# Fitting a minibinder to adenosylcobinamide kinase

This site on adenosylcobinamide kinase mixes exposed hydrophobic side chains with charged and polar ones. Covering a hydrophobic group is usually rewarding, but covering a charge strips away its water, a cost that a binder must repay with a well-placed partner. Here a 70-residue helical minibinder faces both tasks at once.

The target sequence: MAEKEVIFFTGGARSGKSAAAQLEAEGLEGQLVYLATAEVRDDEMADRVKKHQLVRGARWSTLEEPLDLAGALRSIGEDKGGVLVDCLTLWTSNLLERHHGDVDSILAMVDEFISELQKRRLNVVVVTNETGSGIVPIEPLARSFRDLAGTINQRVAAVADRAYLVVSGLPLRLGKS

The starting binder: SNAAKYAFYFELVRALGEALEVPEKDIEKYEKLLEKAFKKADKAGSTSDKSIRKAADKVMNLFQYYALEQ

A model of the two together, with the target as the first chain:
Amino acid sequence: MAEKEVIFFTGGARSGKSAAAQLEAEGLEGQLVYLATAEVRDDEMADRVKKHQLVRGARWSTLEEPLDLAGALRSIGEDKGGVLVDCLTLWTSNLLERHHGDVDSILAMVDEFISELQKRRLNVVVVTNETGSGIVPIEPLARSFRDLAGTINQRVAAVADRAYLVVSGLPLRLGKS
Amino acid sequence: SNAAKYAFYFELVRALGEALEVPEKDIEKYEKLLEKAFKKADKAGSTSDKSIRKAADKVMNLFQYYALEQ
């Protein structure tokens, strides 16, 4: 049988990275899971989520999990063609909010997610924002956010089979070795 | 005190907005909404982490909009 892959997509806002990641996942066979790190907290957001679900179509189901991505992956059956994790940037924010900036607790959850990716139980496509090209913030939390987001992105990219930077809707293959 | 917890949320809103490249005018709008929510929480005597997080919910939820529109 074909081996399962982890595929990493990064890019700036409005780069087309989510669309590129969705196209990658739709190249797989079978039913697909959209694993959303966004948390639905009001009716306006619930309506927006329903509209996005309809546009994605019948191949997709949605699993909302703002924190325990490792647990979410474990809950998805191997009968699924693949999982699209969207996105690590919101996940970073959720982790900082829940753990009040406790980096050790956050990195333990990150390690669990990395471990699940490494098992290759499922095809997983992961989306994030590219970070690290801006001015380093002065405020302690803003610096922690940037450093943590960069660390998470690097760790996921390190275990991915393929990694892409999306610019203007065009994926550029990253990585060597 | 609640002041430190509020400062955490203001810094988080700014950091996340920058990471998602949210326009500056929208970040400023969210900061004003957060300020209003925290003033309301102060009047209600809310002191728990859960109640302060709940006060911030509407603002934090707006960032899911930007994630969905990527």
């Amino acid at each position: 049988m074909a081996e399962k892959e982890v595929i990493f997509f990064t890019g700036g806002a409005r780069s087309g990275k989510s669309a590129a990641a969705q196209l990658e996942a739709e190249g797989l066979e079978g039913q697909l899971v959209y694993l959303a790190t966004a948390e639905v907290r009001d009716d306006e957001m619930a309506d927006r989520v329903k509209k996005h679900q309809l546009v994605r179509g019948a191949r997709w189901s949605t699993l909302e999990e703002p924190l325990d991505l490792a647990g979410a992956l474990r809950s998805i059956g191997e009968d699924k063609g693949g999982v699209l994790v969207d996105c690590l940037t919101l996940w970073t924010s959720n982790l900082l909010e829940r753990h009040h900036g406790d980096v050790d607790s956050i990195l333990a959850m990150v390690d669990e997610f990395i471990s699940e990716l490494q098992k290759r139980r499922l095809n997983v496509v992961v989306v994030t924002n590219e970070t690290g090209s801006g001015i380093v913030p002065i405020e302690p939390l803003a610096r922690s956010f940037r450093d943590l987001a960069g660390t998470i992105n690097q760790r996921v990219a390190a275990v991915a089979d393929r990694a892409y930077l999306v610019v203007s809707g065009l994926p550029l293959r990253l990585g060597k070795s | 005190s609640n002041a430190a917890k509020y400062a955490f949320y203001f810094e988080l809103v700014r950091a996340l907005g920058e990471a998602l490249e949210v326009p500056e005018k929208d970040i400023e709008k969210y900061e004003k909404l957060l300020e209003k929510a925290f003033k309301k929480a102060d009047k209600a005597g809310s002191t728990s982490d859960k109640s302060i997080r709940k006060a911030a919910d509407k603002v934090m939820n707006l960032f899911q909009y930007y994630a969905l529109e990527q």

All structures and binding effects below are computed estimates, and none has been tested experimentally. Each variant is built from and compared with the current lead, initially the starting binder.

## 1. R53K + K58I + M60T

The way I see it, R53K + K58I + M60T is a large predicted loss for binding. In the current lead, Arg53 on binder helix 3 forms salt bridges with target Glu39 and Glu97, while Met60 only grazes the target and Lys58 has no steady partner. The variant cannot be placed with confidence. The shorter lysine may bridge those acids poorly, but any of the substitutions could be responsible.

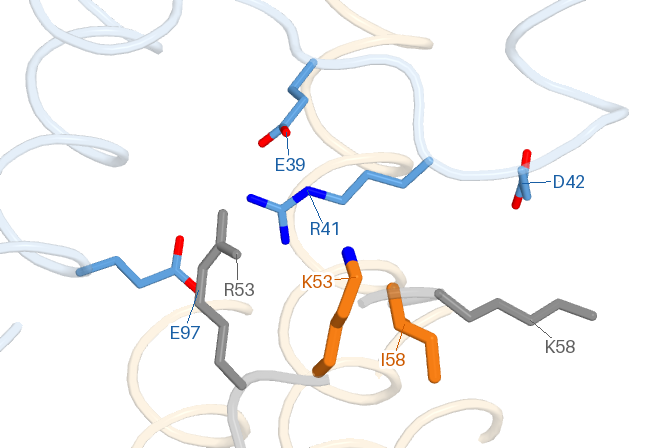
R53K and K58I near target Glu39, Arg41 and Glu97, with old side chains gray, new ones orange and target residues blue. Here and below, any dashes link polar atoms that lie close in one sampled model; the text follows the consensus of the predictions, so the two can differ.

## 2. A19H + M60D + L68Y

For A19H + M60D + L68Y, the computed call on binding is strongly unfavorable. Binder Ala19 originally rests against target Phe145, and binder Leu68 against target Met45, Arg48 and His52. No reliable binding arrangement remains. Crowding by the larger rings is one possible cause, and a new charge at the edge of the interface is another.

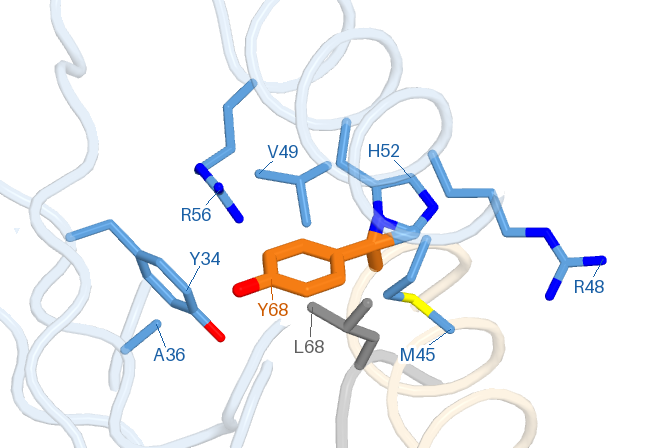
L68Y among target Tyr34, Met45, Arg48 and His52.

## 3. Y9M + L20A + Q64N

The Y9M + L20A + Q64N variant is predicted to be far less able to bind. Methionine lacks the hydroxyl of binder Tyr9, a residue that hydrogen-bonds to target Glu97. The other substitutions shorten binder Leu20, which touches target Thr89, and Gln64, which meets target Ala38, Met45 and Leu90. The model finds no convincing fit, perhaps because several contacts weaken together.

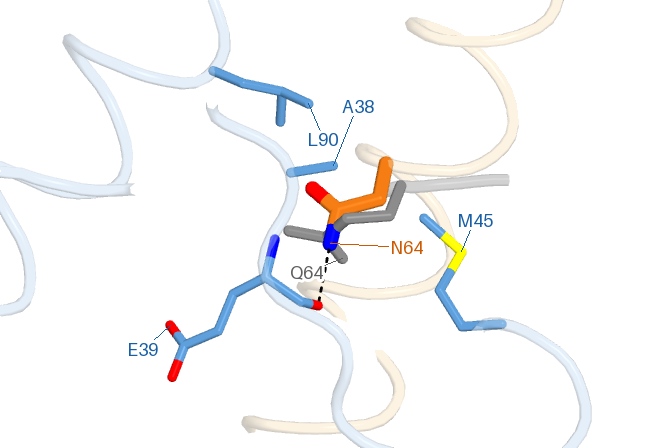
Q64N beside target Ala38, Met45 and Leu90.

## 4. F8I + R53Y + N61S

Against the target, F8I + R53Y + N61S is modeled to perform worse than the current lead. Binder Phe8 spans target Glu97, His100 and Leu141, whereas isoleucine reaches only Leu141. Binder Tyr53 gives up the arginine's salt bridges, and Ser61 hydrogen-bonds to the backbone of target Glu39 in place of Asp42. Some hydrophobic contacts appear elsewhere, apparently without making up the difference.

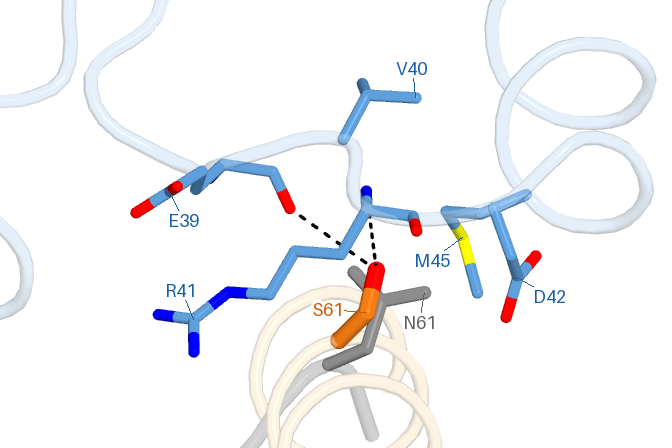
N61S beside target Glu39, Arg41 and Asp42.

## 5. E11D + L12E + E69R

It would seem that E11D + L12E + E69R leaves predicted affinity much lower. Beforehand, binder Glu11 hydrogen-bonds to the backbone of target Leu141, Leu12 lies against target Glu97 and Phe145, and Glu69 is peripheral. The variant has no dependable placement. L12E is a reasonable suspect, since it would put an acid beside another acid and an aromatic ring, but it is not tested alone.

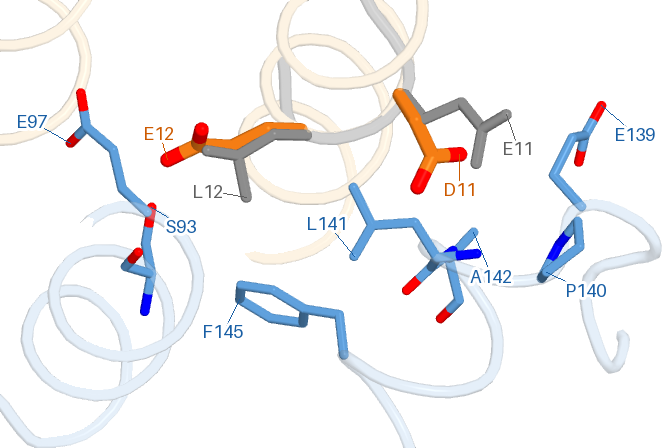
E11D and L12E, laid onto the earlier design's pose, near target Glu97, Leu141 and Phe145.

## 6. L62R + Q64R + E69Y

As I read it, L62R + Q64R + E69Y is a predicted gain for binding. Where binder Leu62 has no steady contact, Arg62 forms salt bridges with target Asp42 and Glu44. Binder Arg64 stays against target Leu90 and pairs with Glu97, showing how arginine can use both its hydrocarbon stem and its charged tip. Binder Tyr69 settles against target Tyr34 and His52.

These additions seem to outweigh the loss of hydrogen bonds from binder Tyr9 and Glu21, and of Arg53's bridge to target Glu39. The variant becomes the current lead.

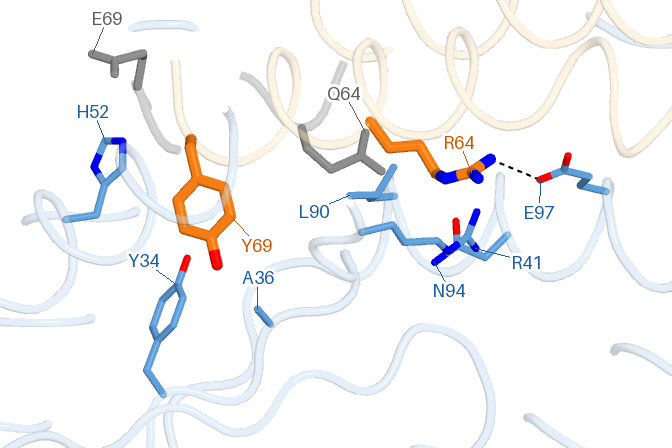
Q64R and E69Y with target Tyr34, His52, Leu90 and Glu97.

## 7. L68R

Evaluated for its effect on binding, L68R receives a favorable prediction. In the current lead, binder Leu68 covers target Asp86 without offering its charge a partner. Arginine forms a salt bridge there, hydrogen-bonds to target Ser18 and keeps contact with Leu90. Satisfying that acid plausibly explains the gain, along with hydrogen bonds that appear from binder Glu21 and Tyr69. L68R is carried forward.

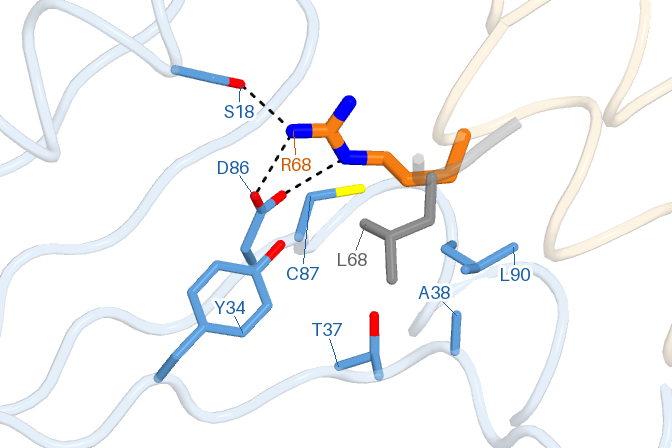
L68R with target Ser18, Asp86 and Leu90.

## 8. E21L

E21L is expected to leave the binder much less able to bind. Glu21, in a binder loop, touches target Ala13 and hydrogen-bonds to its backbone. Leucine's side chain cannot form hydrogen bonds, and no trustworthy complex emerges. This substitution alone causes the decline, but that bond may not be the whole explanation, since variant 6 improves while losing it.

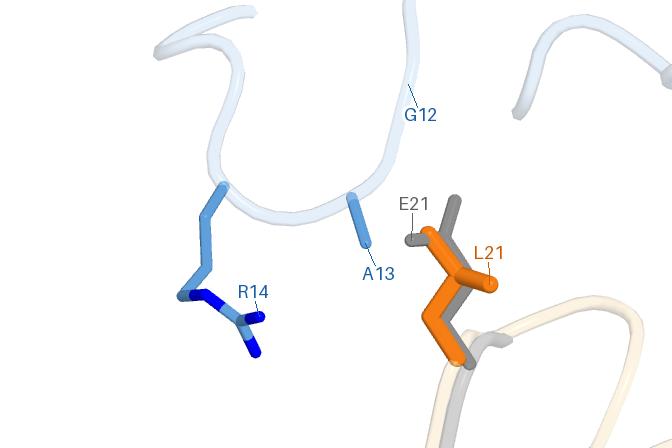
E21L beside target Gly12, Ala13 and Arg14.

## 9. E11L + A15N + R62Q

In the prediction, E11L + A15N + R62Q performs far worse than the current lead. Binder Gln62 lacks the charge that pairs with target Asp42 and Glu44. Binder Asn15 brings a larger, polar group to where alanine meets target Ala142 and Phe145, and Leu11 replaces a glutamate lying against target Leu141. With no credible placement for the variant, these effects cannot be separated.

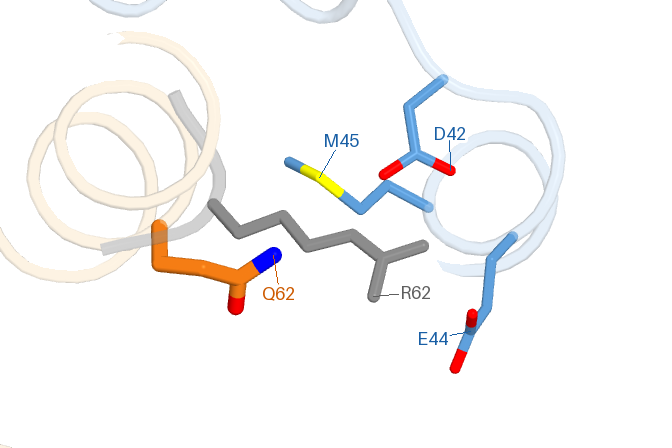
R62Q, laid onto the earlier design's pose, near target Asp42, Glu44 and Met45.

## 10. R62Y

R62Y appears to leave computed affinity much lower. Binder Tyr62 touches target Met45, but the salt bridges to Asp42 and Glu44 vanish. Elsewhere, binder Leu20 loses target Asn129 and binder Arg64 loses its hydrogen bond to target Asn94. Because the substitution stands alone, it is good evidence that this acidic patch prefers a positive partner to an aromatic one.

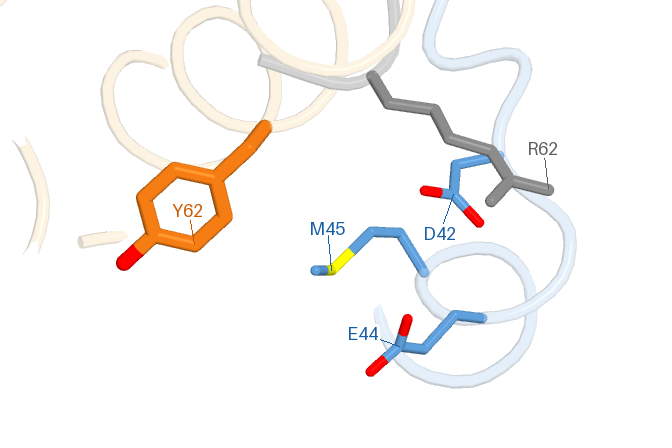
R62Y with target Asp42, Glu44 and Met45.

## 11. F8I + E11M + E18D

To my eye, F8I + E11M + E18D is a modeled loss for binding. Binder Ile8 again keeps target Leu141 while losing Glu97 and His100. Binder Met11 touches Leu141 just as glutamate does, and position 18 stays out of steady contact. The echo of variant 4 suggests that the broad phenyl ring matters, although F8I has companions both times.

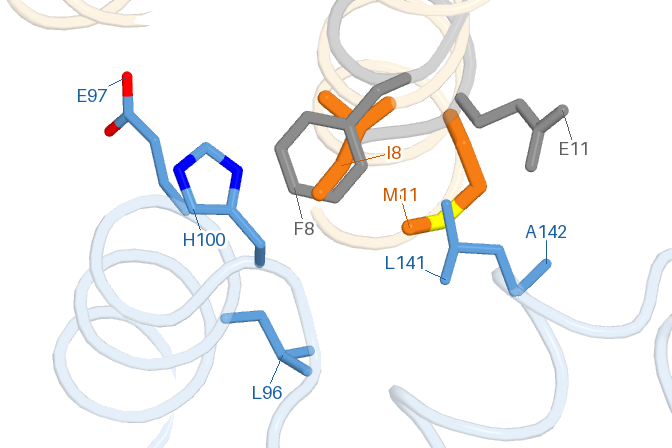
F8I and E11M near target Glu97, His100 and Leu141.

## 12. Y9I + R53E

The predicted verdict on Y9I + R53E is unfavorable. Binder Ile9 loses the tyrosine's contact with target Glu97, and binder Phe8 slips off that residue too. Binder Arg53 by now only brushes Glu97, and its replacement only brushes target His100. Poorer coverage of Glu97 or added negative charge nearby could account for the decline.

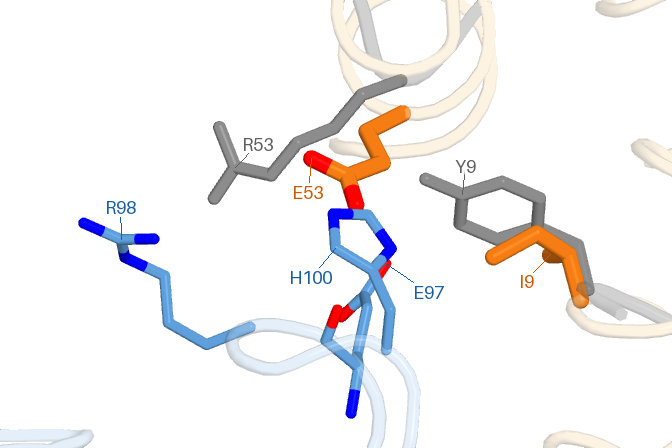
R53E and Y9I near target Glu97, Arg98 and His100.

## 13. L20M + D57S

The L20M + D57S variant is predicted to be better able to bind. Binder Met20 keeps leucine's contacts with target Thr89 and Asn129 and adds Leu90, probably because its unbranched chain reaches farther. Binder Ser57 gives up a salt bridge to target Arg41, while binder Arg64 gains contact with target Ser93 and Asn94. Neither substitution can claim sole credit, and both enter the current lead.

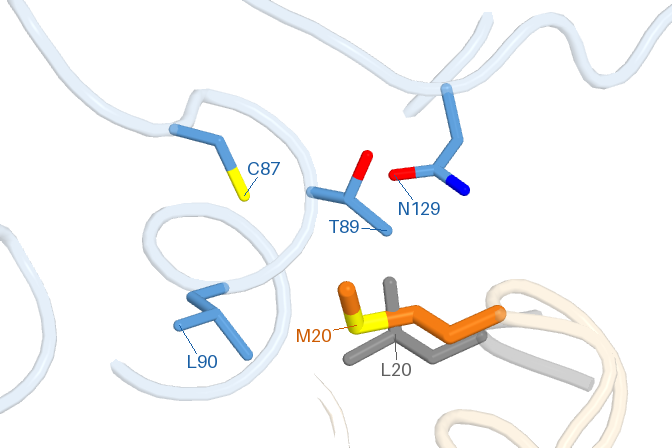
L20M with target Thr89, Leu90 and Asn129.

## 14. L12H + A15K + R68Y

Against the target, L12H + A15K + R68Y is computed to fare far worse than the current lead. Binder His12 gains a hydrogen bond to target Ser93 but loses leucine's contacts with Glu97, Leu141 and Phe145. Binder Lys15 loses target Ala142. Binder Tyr68 hydrogen-bonds to target Tyr34, giving up the Asp86 salt bridge and the Ser18 bond. The new hydrogen bonds seem a poor trade for hydrophobic contact and charge pairing.

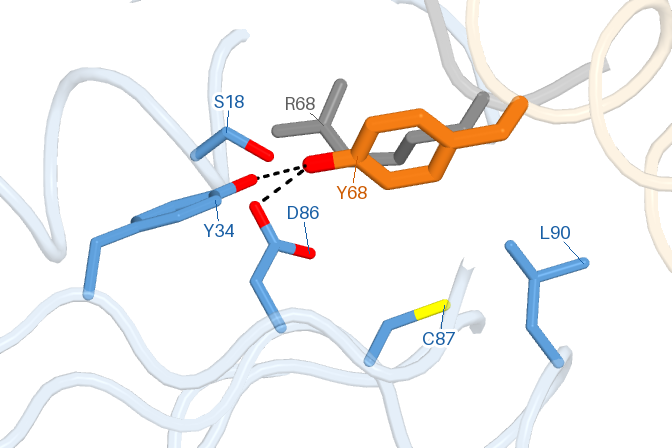
R68Y with target Ser18, Tyr34 and Asp86.

## 15. E18L + Y66F + R68H

It would seem that E18L + Y66F + R68H leaves predicted affinity higher. Binder His68 exchanges arginine's salt bridge and Ser18 bond for hydrogen bonds to target Tyr34 and Asp86, and still touches Leu90. Unlike Tyr68, it gives the acid a polar partner, which may matter more than a full charge.

Binder Leu18 only skims the target and Phe66 has no steady contact, so direct contacts say little about their share. All three substitutions are kept.

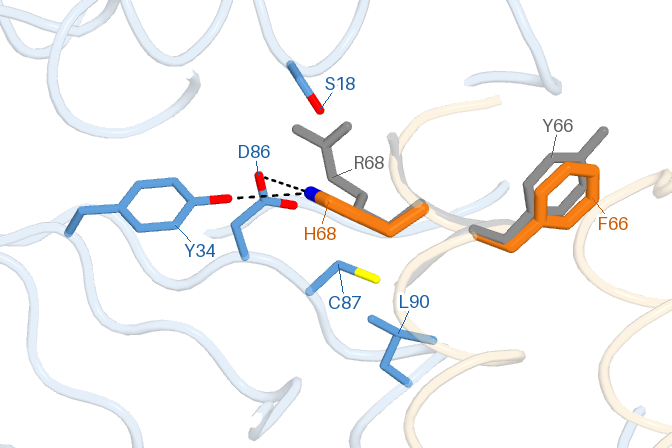
R68H and Y66F, shown with target Tyr34, Asp86 and Leu90.

## 16. L12N + E21L + R64Y

I read L12N + E21L + R64Y as a large predicted loss for binding. In the current lead, binder Arg64 hydrogen-bonds to target Ser93 and Asn94 and pairs with Glu97, a network tyrosine is unlikely to reproduce. Binder Asn12 replaces a hydrophobic neighbor of target Leu141. No secure placement is found, but E21L is already damaging alone, so the cost of the others is unknown.

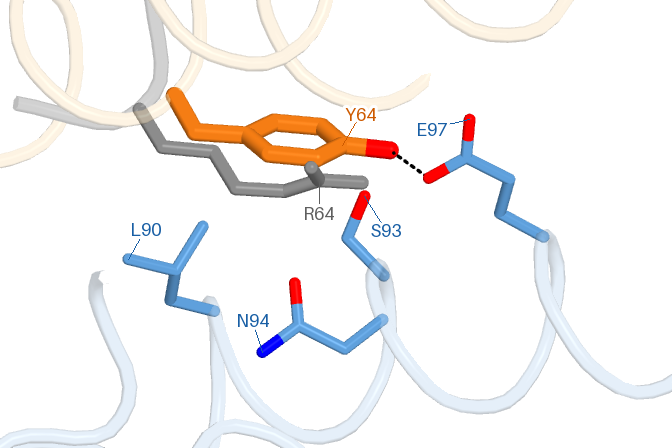
R64Y with target Leu90, Ser93, Asn94 and Glu97.

## What the target asks of a binder

The best design carries E18L + L20M + D57S + L62R + Q64R + Y66F + L68H + E69Y. It is predicted to bind far better than the starting binder, and its interface is modeled with confidence.

Its sequence: SNAAKYAFYFELVRALGLAMEVPEKDIEKYEKLLEKAFKKADKAGSTSDKSIRKAASKVMNRFRYFAHYQ

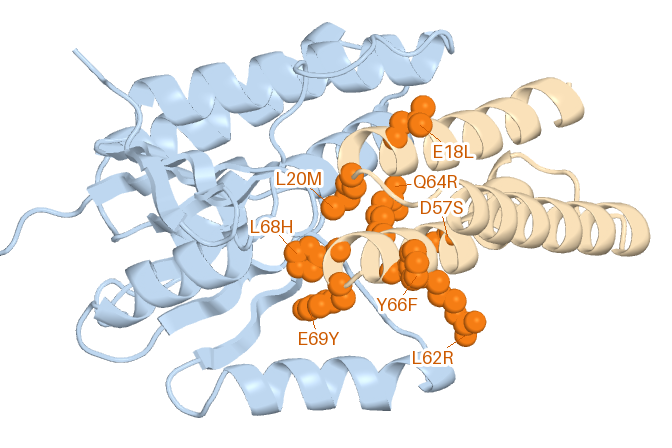
The final complex, with the target pale blue, the binder pale orange and side chains that differ from the start as orange spheres.

On binder helix 3, the predictions favor partners for the target's acids: Arg62 for Asp42 and Glu44, Arg64 for Glu97, and histidine or arginine at position 68 for Asp86. Binder Tyr65 and Tyr69 add aromatic contact around target His52.

On binder helix 1, they favor mostly hydrophobic side chains. These include aromatic rings at positions 8 and 9 over target Glu97, leucines at 12 and 16 and small alanines at 15 and 19 around target Leu141 and Phe145, and methionine at 20 reaching target Leu90. These preferences are tentative, since they rest on grouped substitutions or on contacts alone.

The clearest things to avoid are leucine in place of the binder's loop residue Glu21 and tyrosine in place of Arg62, each a large predicted loss by itself. Polar replacements at binder position 12, larger residues at 15 and tyrosine at 68 also recur in variants modeled to bind much worse. Overall, the predictions favor covering the target's hydrophobic patches closely while giving the acids beside them a charged or hydrogen-bonding partner.